User: The target is a ribbon-helix-helix CopG domain-containing protein from the TACK group.

Target sequence: MNAENPKEEEQSDKYVEAKVKIDRELYEALIGIMRSRSLNRIVNEALREYISRMGIPRKESRRYAGGRIIMEYIKEKAKLEGEPLKIDDIAEELESEYGIPKMKTLEIIEKMLKEGLLYQPKPGKVMPT

Starting binder: SAEEKMKKVFKKLAKEAKSEKAKKLLAKYPDLNPFQQRILIFIAFRKYFDELSPKTKKEFLQAIKDKYGNDPGFADLIKKIEKKL

Structure prediction before any mutation:
């Protein structure tokens, strides 16, 4: 890393120091392509990418992966609320936040009910099994 | 600073919530991962917004705008909050 990158330094001071072990083959591959970038920058870019895939919702086309985010949303919402979830709220929220058509959400909920991943303690409400 | 503003607002939400269940849930905000935090923001609006003081309602809206104002997934929520102020 050369002198300061204004974009990184102008961000709030959110960096922490941690010790990690890196697989030797990965590290040697990094050195081979690392040009002028610091290890810190590359690791943060990789971590942002990993977290983006695993934790942060995306609003792009979800036709092929939409079922997974719907299932994860229902599971996490139920965990936080601790009570059965209204199907209409789930569908509306997923459409508003992620652009998922309500019919797709209903299809996934029906599939989860058939597979026993959800149950319906009351009409119009679901809860993970 | 936007993240710190959101954390401060959720402390106020937890203090103003009427039930112990709501207080405990809203107090979890700083310990949640980003996916869970987004869900809790929507729960807070849907279930607990009406019991907040007018000042706290405005701070909740502003914190959401500061952190998520450029996120299209929050555009509808922001409009709904503005309508209920």
């Amino acid at each position: 890393m050369n002198a300061e990158n204004p974009k990184e330094e102008e961000q709030s001071d959110k960096y922490v120091e941690a010790k990690v072990k890196i697989d030797r083959e990965l590290y040697e591959a990094l050195i081979g392509i690392m040009r002028s970038r610091s290890l810190n920058r590359i690791v943060n870019e990789a971590l942002r990418e990993y977290i983006s895939r695993m934790g942060i919702p995306r609003k792009e086309s979800r036709r092929y992966a939409g079922g997974r985010i719907i299932m994860e949303y229902i599971k996490e919402k139920a965990k936080l609320e601790g009570e059965p979830l209204k199907i209409d709220d789930i569908a509306e929220e997923l459409e508003s936040e992620y652009g998922i058509p309500k019919m797709k959400t209903l299809e996934i909920i029906e599939k989860m009910l058939k597979e026993g991943l959800l149950y319906q303690p009351k009409p119009g409400k679901v809860m993970p099994t | 600073s936007a993240e710190e503003k959101m954390k401060k607002v959720f402390k106020k939400l937890a203090k103003e919530a009427k039930s112990e269940k709501a207080k405990k849930l809203l107090a979890k905000y700083p310990d949640l991962n980003p996916f869970q935090q987004r869900i809790l923001i929507f729960i807070a609006f849907r279930k607990y917004f009406d019991e907040l003081s007018p000042k706290t309602k405005k701070e909740f809206l502003q914190a959401i705008k500061d952190k998520y104002g450029n996120d299209p997934g929050f555009a509808d929520l922001i409009k709904k909050i503005e309508k209920k102020l």

All structures and binding effects here are computed predictions, not measurements.

With the starting binder as the reference, what does E3Y/K47P do?

Advisor: Predicted affinity falls sharply, and no reliable binding pose emerges. Binder E3 has no stable target contact, but K47 forms salt bridges with target E81 and E83. Proline removes that charge and may disrupt helix 3, though the two mutations are not tested separately.

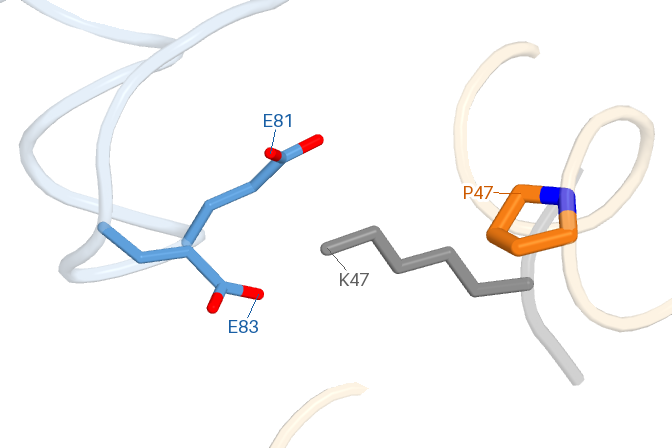
K47P near target E81 and E83, with the old side chain gray, the new one orange and target residues blue. Here and below, any dashes link polar atoms that lie close in one sampled model; the text goes by what most predictions agree on, which may be fewer bonds.

User: What about E3Q/F35V?

Advisor: This gives a large predicted loss, with no dependable pose. Binder F35, in helix 3, rests against target E72, Y73 and E76. Valine may be too short to reach them, although E3Q could contribute.

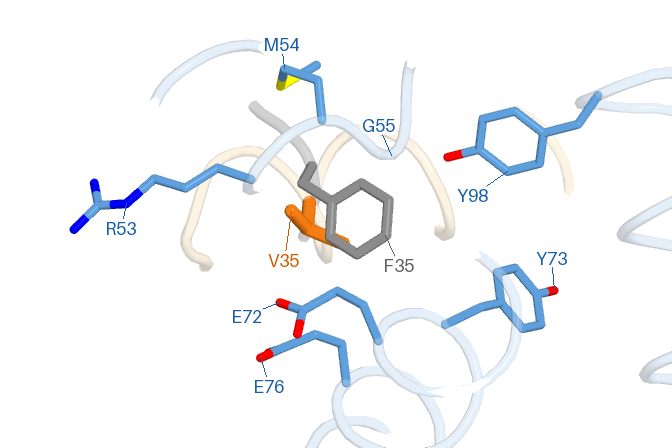
F35V with target E72, Y73, E76 and Y98.

User: And G73L in the binder's helix 5?

Advisor: It is predicted to bind worse. The glycine grazes target S96 and E97, while leucine makes no lasting contact and the binder shifts, perhaps to accommodate its bulk. Binder R38 loses its salt bridge to target E97, and binder R46 trades target D89 for E97, approaching the like-charged K77.

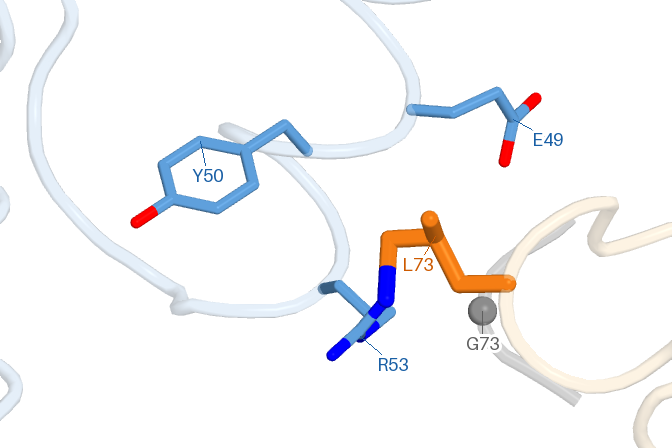
G73L with target E49, Y50 and R53, the old binder overlaid on the new pose.

User: How does F35L/G73N fare?

Advisor: Predicted affinity drops steeply, leaving the pose uncertain. The binder gives up both the ring against target E72, Y73 and E76 and the glycine beside target S96 and E97. Either change could be responsible.

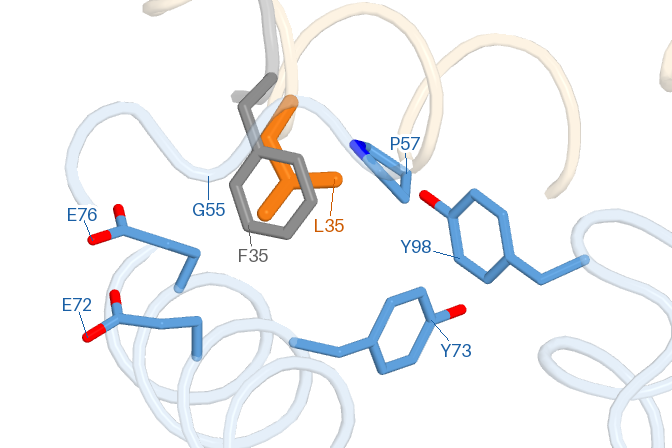
F35L with target E72, Y73, E76 and Y98.

User: And F35L/K47N?

Advisor: This pair is expected to reduce affinity, and its pose is also unresolved. Besides replacing the ring, it puts a neutral asparagine where binder K47 pairs with target E81 and E83. Neither mutation's share is isolated.

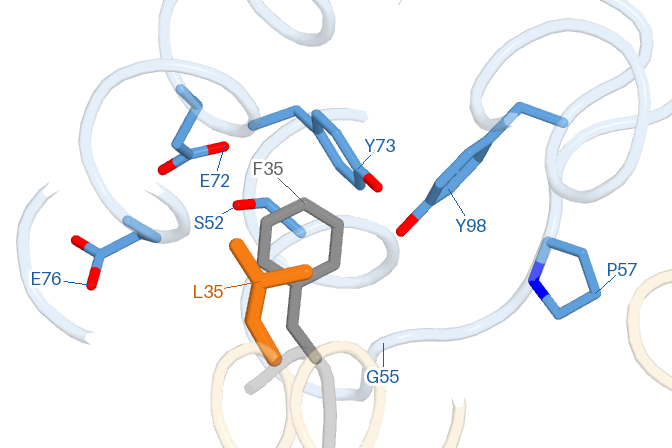
F35L alongside target E72, Y73, E76 and Y98.

User: What does R46K do?

Advisor: Predicted affinity rises, and this design becomes the reference. In helix 3, lysine keeps arginine's salt bridges to target D89 and E93, but loses the packing against them and sits near the positive target K77. The benefit may come from adjustments nearby: binder F35 now reaches target Y98, and binder Q36 nestles against target E76.

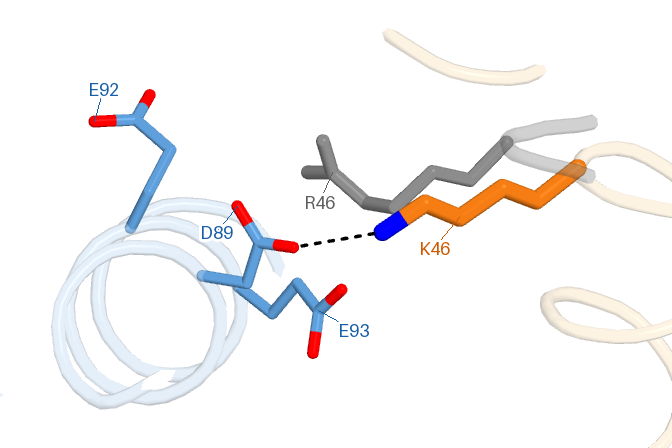
R46K with target D89, E92 and E93.

User: What about L25F/F42V?

Advisor: It is predicted to bind much worse, with no trustworthy pose. Binder L25, in helix 2, touches target L80, and binder F42, in helix 3, lies against target E97. Crowding at the first site or lost reach at the second could explain it.

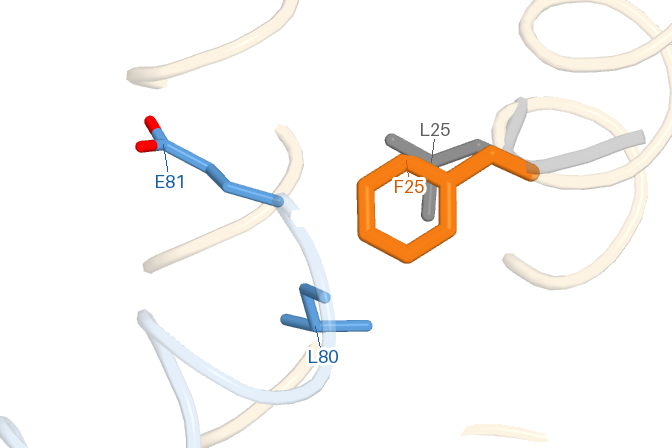
L25F with target L80 and E81, the variant overlaid on the earlier pose.

User: And I43E?

Advisor: The predicted loss is large, and the model finds no convincing pose. Binder I43, in helix 3, contacts target L80 and E81. Glutamate probably suits neither, placing a negative charge against a hydrophobic side chain and beside another acid.

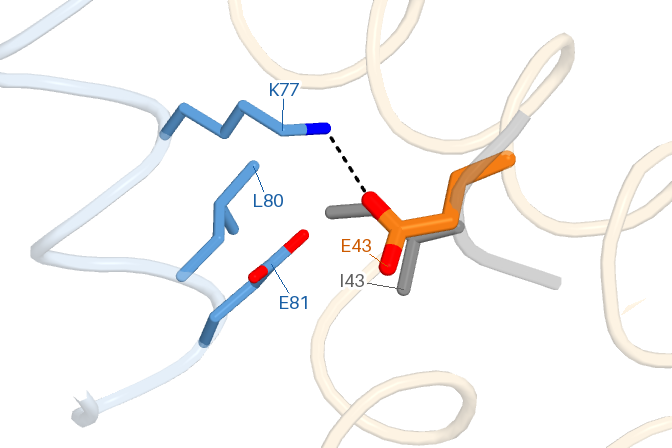
I43E with target K77, L80 and E81.

User: How does F35M compare?

Advisor: Predicted affinity falls. Methionine keeps contact with target E72 and E76 but loses the phenylalanine's contacts with Y73 and Y98, and binder I43 slips off target L80. In this background, the flexible chain seems to cover the patch less well.

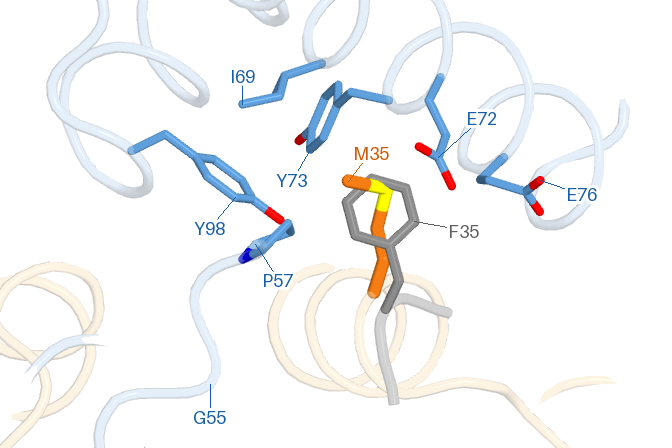
F35M with target E72, Y73, E76 and Y98.

User: What about R38Y/I43D?

Advisor: These mutations are expected to reduce affinity greatly, and no clear pose remains. Binder R38, in helix 3, hydrogen-bonds to target Y98 and the backbone of E97. Tyrosine removes its charge, while aspartate brings an acid to target L80 and E81. That resembles I43E, but R38Y may matter too.

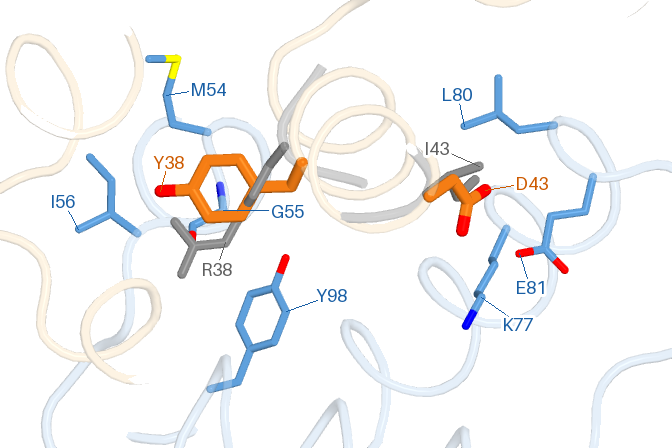
R38Y/I43D with target K77, L80, E81 and Y98, the variant overlaid on the earlier pose.

User: And F35Y?

Advisor: Predicted affinity falls a long way. Tyrosine still touches target E72 and E76 and adds a hydrogen bond to the Y73 backbone, but it no longer packs against Y73 or Y98. The hydroxyl may hold the ring in a less favorable position.

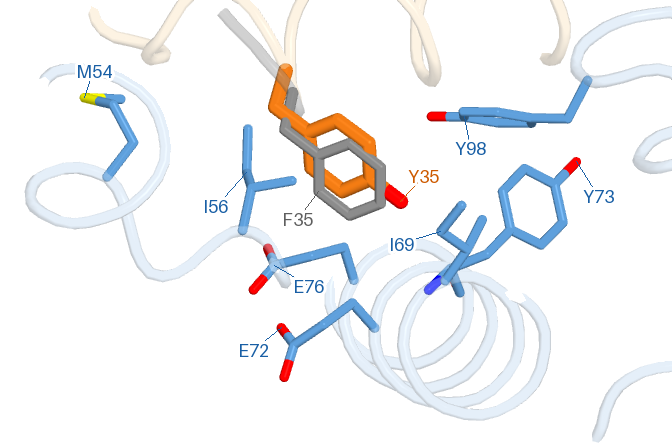
F35Y with target E72, Y73, E76 and Y98.

User: What does Q36E do?

Advisor: It brings a large predicted loss, without a reliable pose. Binder Q36, in helix 3, lies against target E76 and hydrogen-bonds to it. Glutamate cannot normally donate that bond and would likely repel E76.

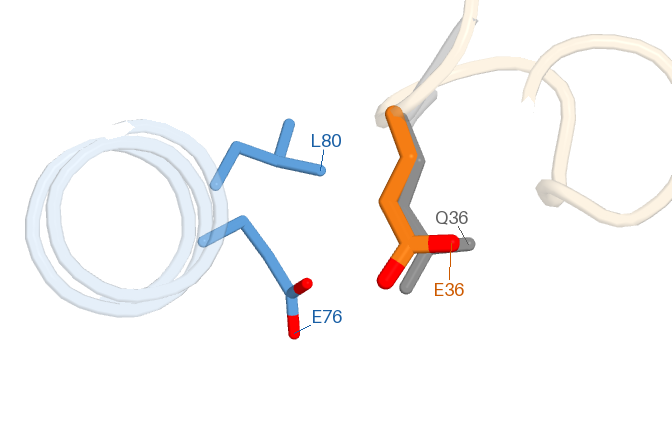
Q36E with target E76 and L80, the variant overlaid on the earlier pose.

User: How about F42R?

Advisor: This design is predicted to bind better and becomes the reference. Phenylalanine only leans on target E97, whereas arginine lies along E93 and E97 and forms a salt bridge with E97. Binder R38 also pairs with E97 again. A long, positive side chain appears to suit this acidic stretch.

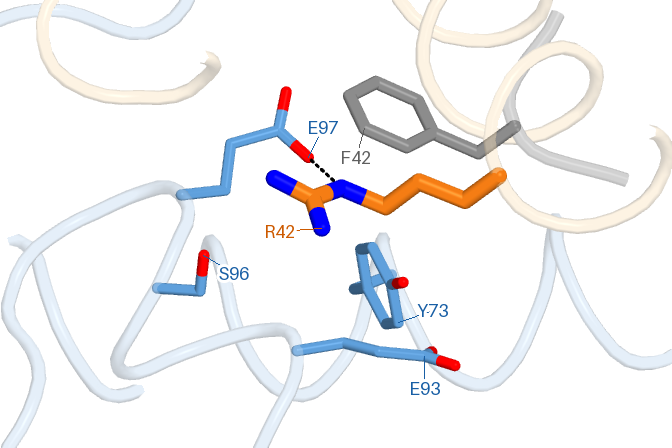
F42R with target Y73, E93, S96 and E97.

User: And K83A in the binder?

Advisor: Predicted affinity is essentially unchanged, so the reference stays. Neither lysine nor alanine at this helix 5 position engages the target consistently.

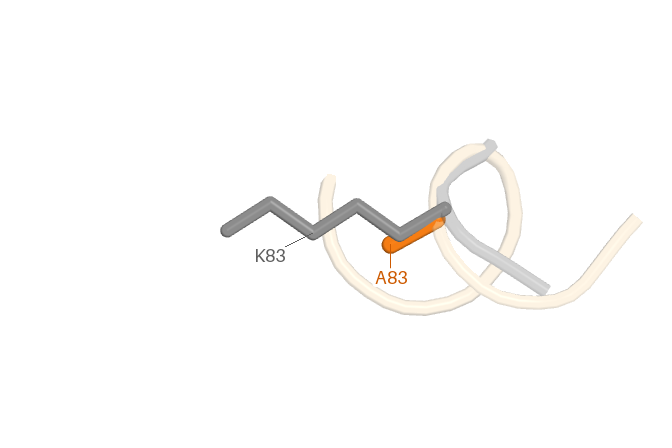
K83A, with no target residue close enough to be drawn.

User: What about P34A?

Advisor: There is no clear predicted gain or loss, and it is not kept. Binder position 34 belongs to the contact-rich helix 3, but neither residue makes a persistent target contact.

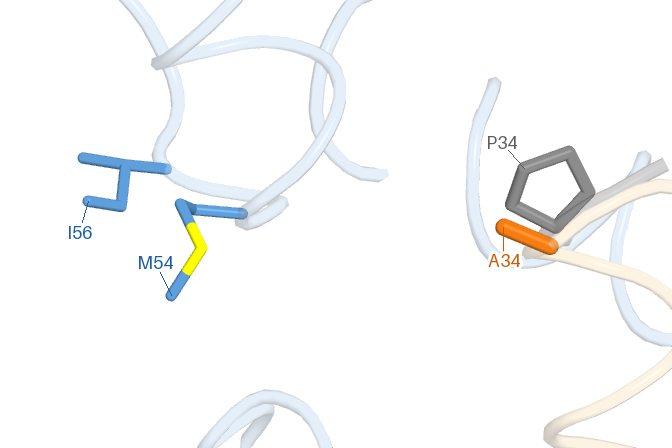
P34A with target M54 and I56.

User: How does L25E/D76E fare?

Advisor: It is predicted to bind worse. Binder E25 still touches target L80, but brings charge to a hydrophobic contact. In helix 5, binder D76 only brushes target S96, while the longer glutamate approaches the like-charged target E92. Either mismatch could explain the loss.

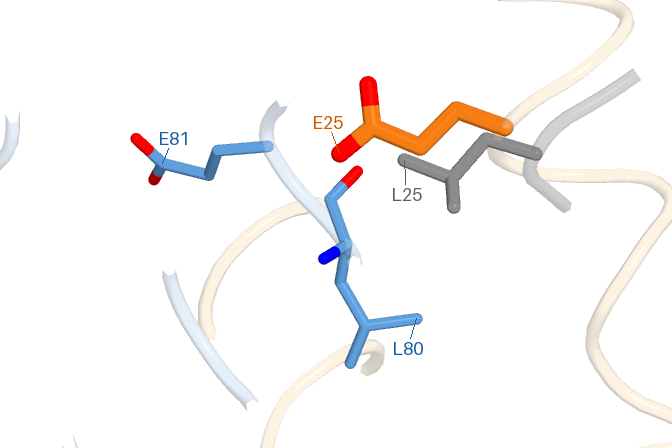
L25E with target L80 and E81.

User: And L25A/F35M?

Advisor: The pair gives a predicted gain and becomes the reference. Alanine nearly lets go of target L80, which binder Q36 now contacts. Methionine holds target E72 and Y73, giving up E76. Binder K46 also gains a salt bridge to target E92. F35M alone lowered predicted affinity before F42R was present, so its effect may depend on its surroundings; neither mutation can be credited individually.

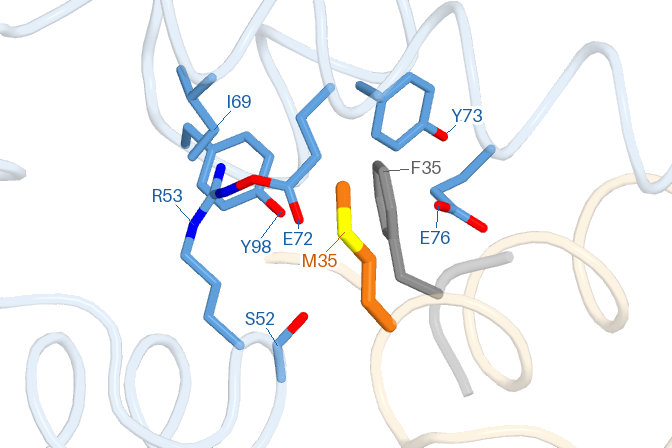
F35M with target E72, Y73, E76 and Y98.

User: What does Q37K do?

Advisor: Predicted affinity stays about level, and the reference holds. Neither residue at this helix 3 position has a regular target partner, so the added charge probably goes unused.

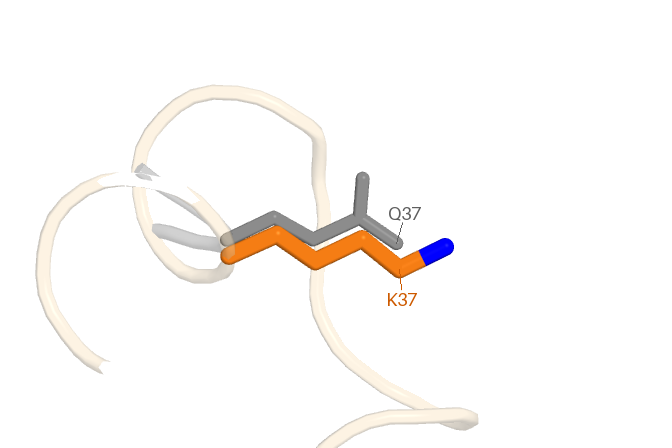
Q37K, with no target residue near enough to be drawn.

User: And L13M/A25L?

Advisor: Binding is predicted to be about the same, so the reference stands. Binder position 13, in helix 1, has no stable target contact either way. The restored L25 touches target L80 again, while binder Q36 and I43 lose contact with it. This possible trade suggests alanine is not essential to the earlier gain.

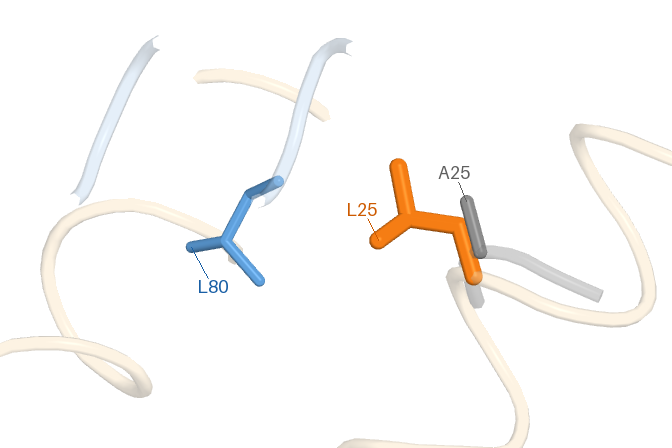
A25L with target L80.

User: Which design is best overall?

Advisor: The one carrying L25A/F35M/F42R/R46K. It has a confidently modelled interface and is predicted to bind far better than the starting binder.

Its sequence is: SAEEKMKKVFKKLAKEAKSEKAKKALAKYPDLNPMQQRILIRIAFKKYFDELSPKTKKEFLQAIKDKYGNDPGFADLIKKIEKKL

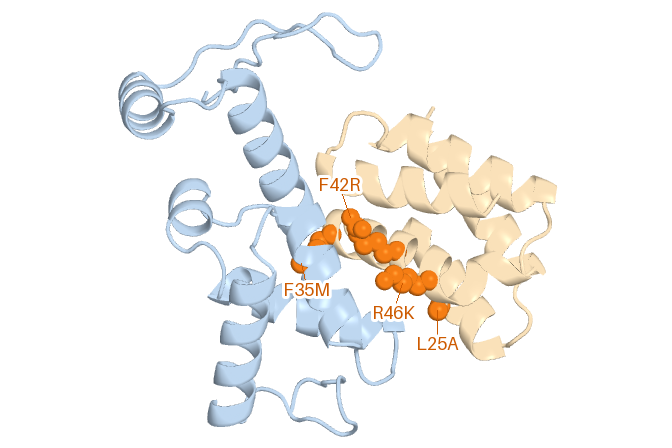
The final complex, target pale blue and binder pale orange, with side chains that differ from the start as orange spheres.

User: What does this target want from a binder?

Advisor: The predictions favor a helix with a hydrophobic core contact and positive charges facing the target's acids. Binder I39 and I43, helped by loop residue L32, cover target L80, with I39 also reaching Y73, E76 and K77. Position 35 favors a sizable nonpolar side chain against target E72 and Y73: phenylalanine or, depending on context, methionine. Position 36 favors a neutral hydrogen-bond donor, glutamine, for target E76.

Around these, binder R38 and R42 pair with target E97, K46 with D89 and E92, K21 and K47 with E83, and K80 with E92. Single mutations support arginine at 42 and lysine at 46, while binder positions 34, 37 and 83 tolerate the changes tried.

The predictions argue against acids at binder positions 36 and 43, tyrosine at 35 and leucine at 73. Evidence from paired mutations also cautions, less firmly, against valine or leucine at 35 and against removing the positive charge at 38 or 47.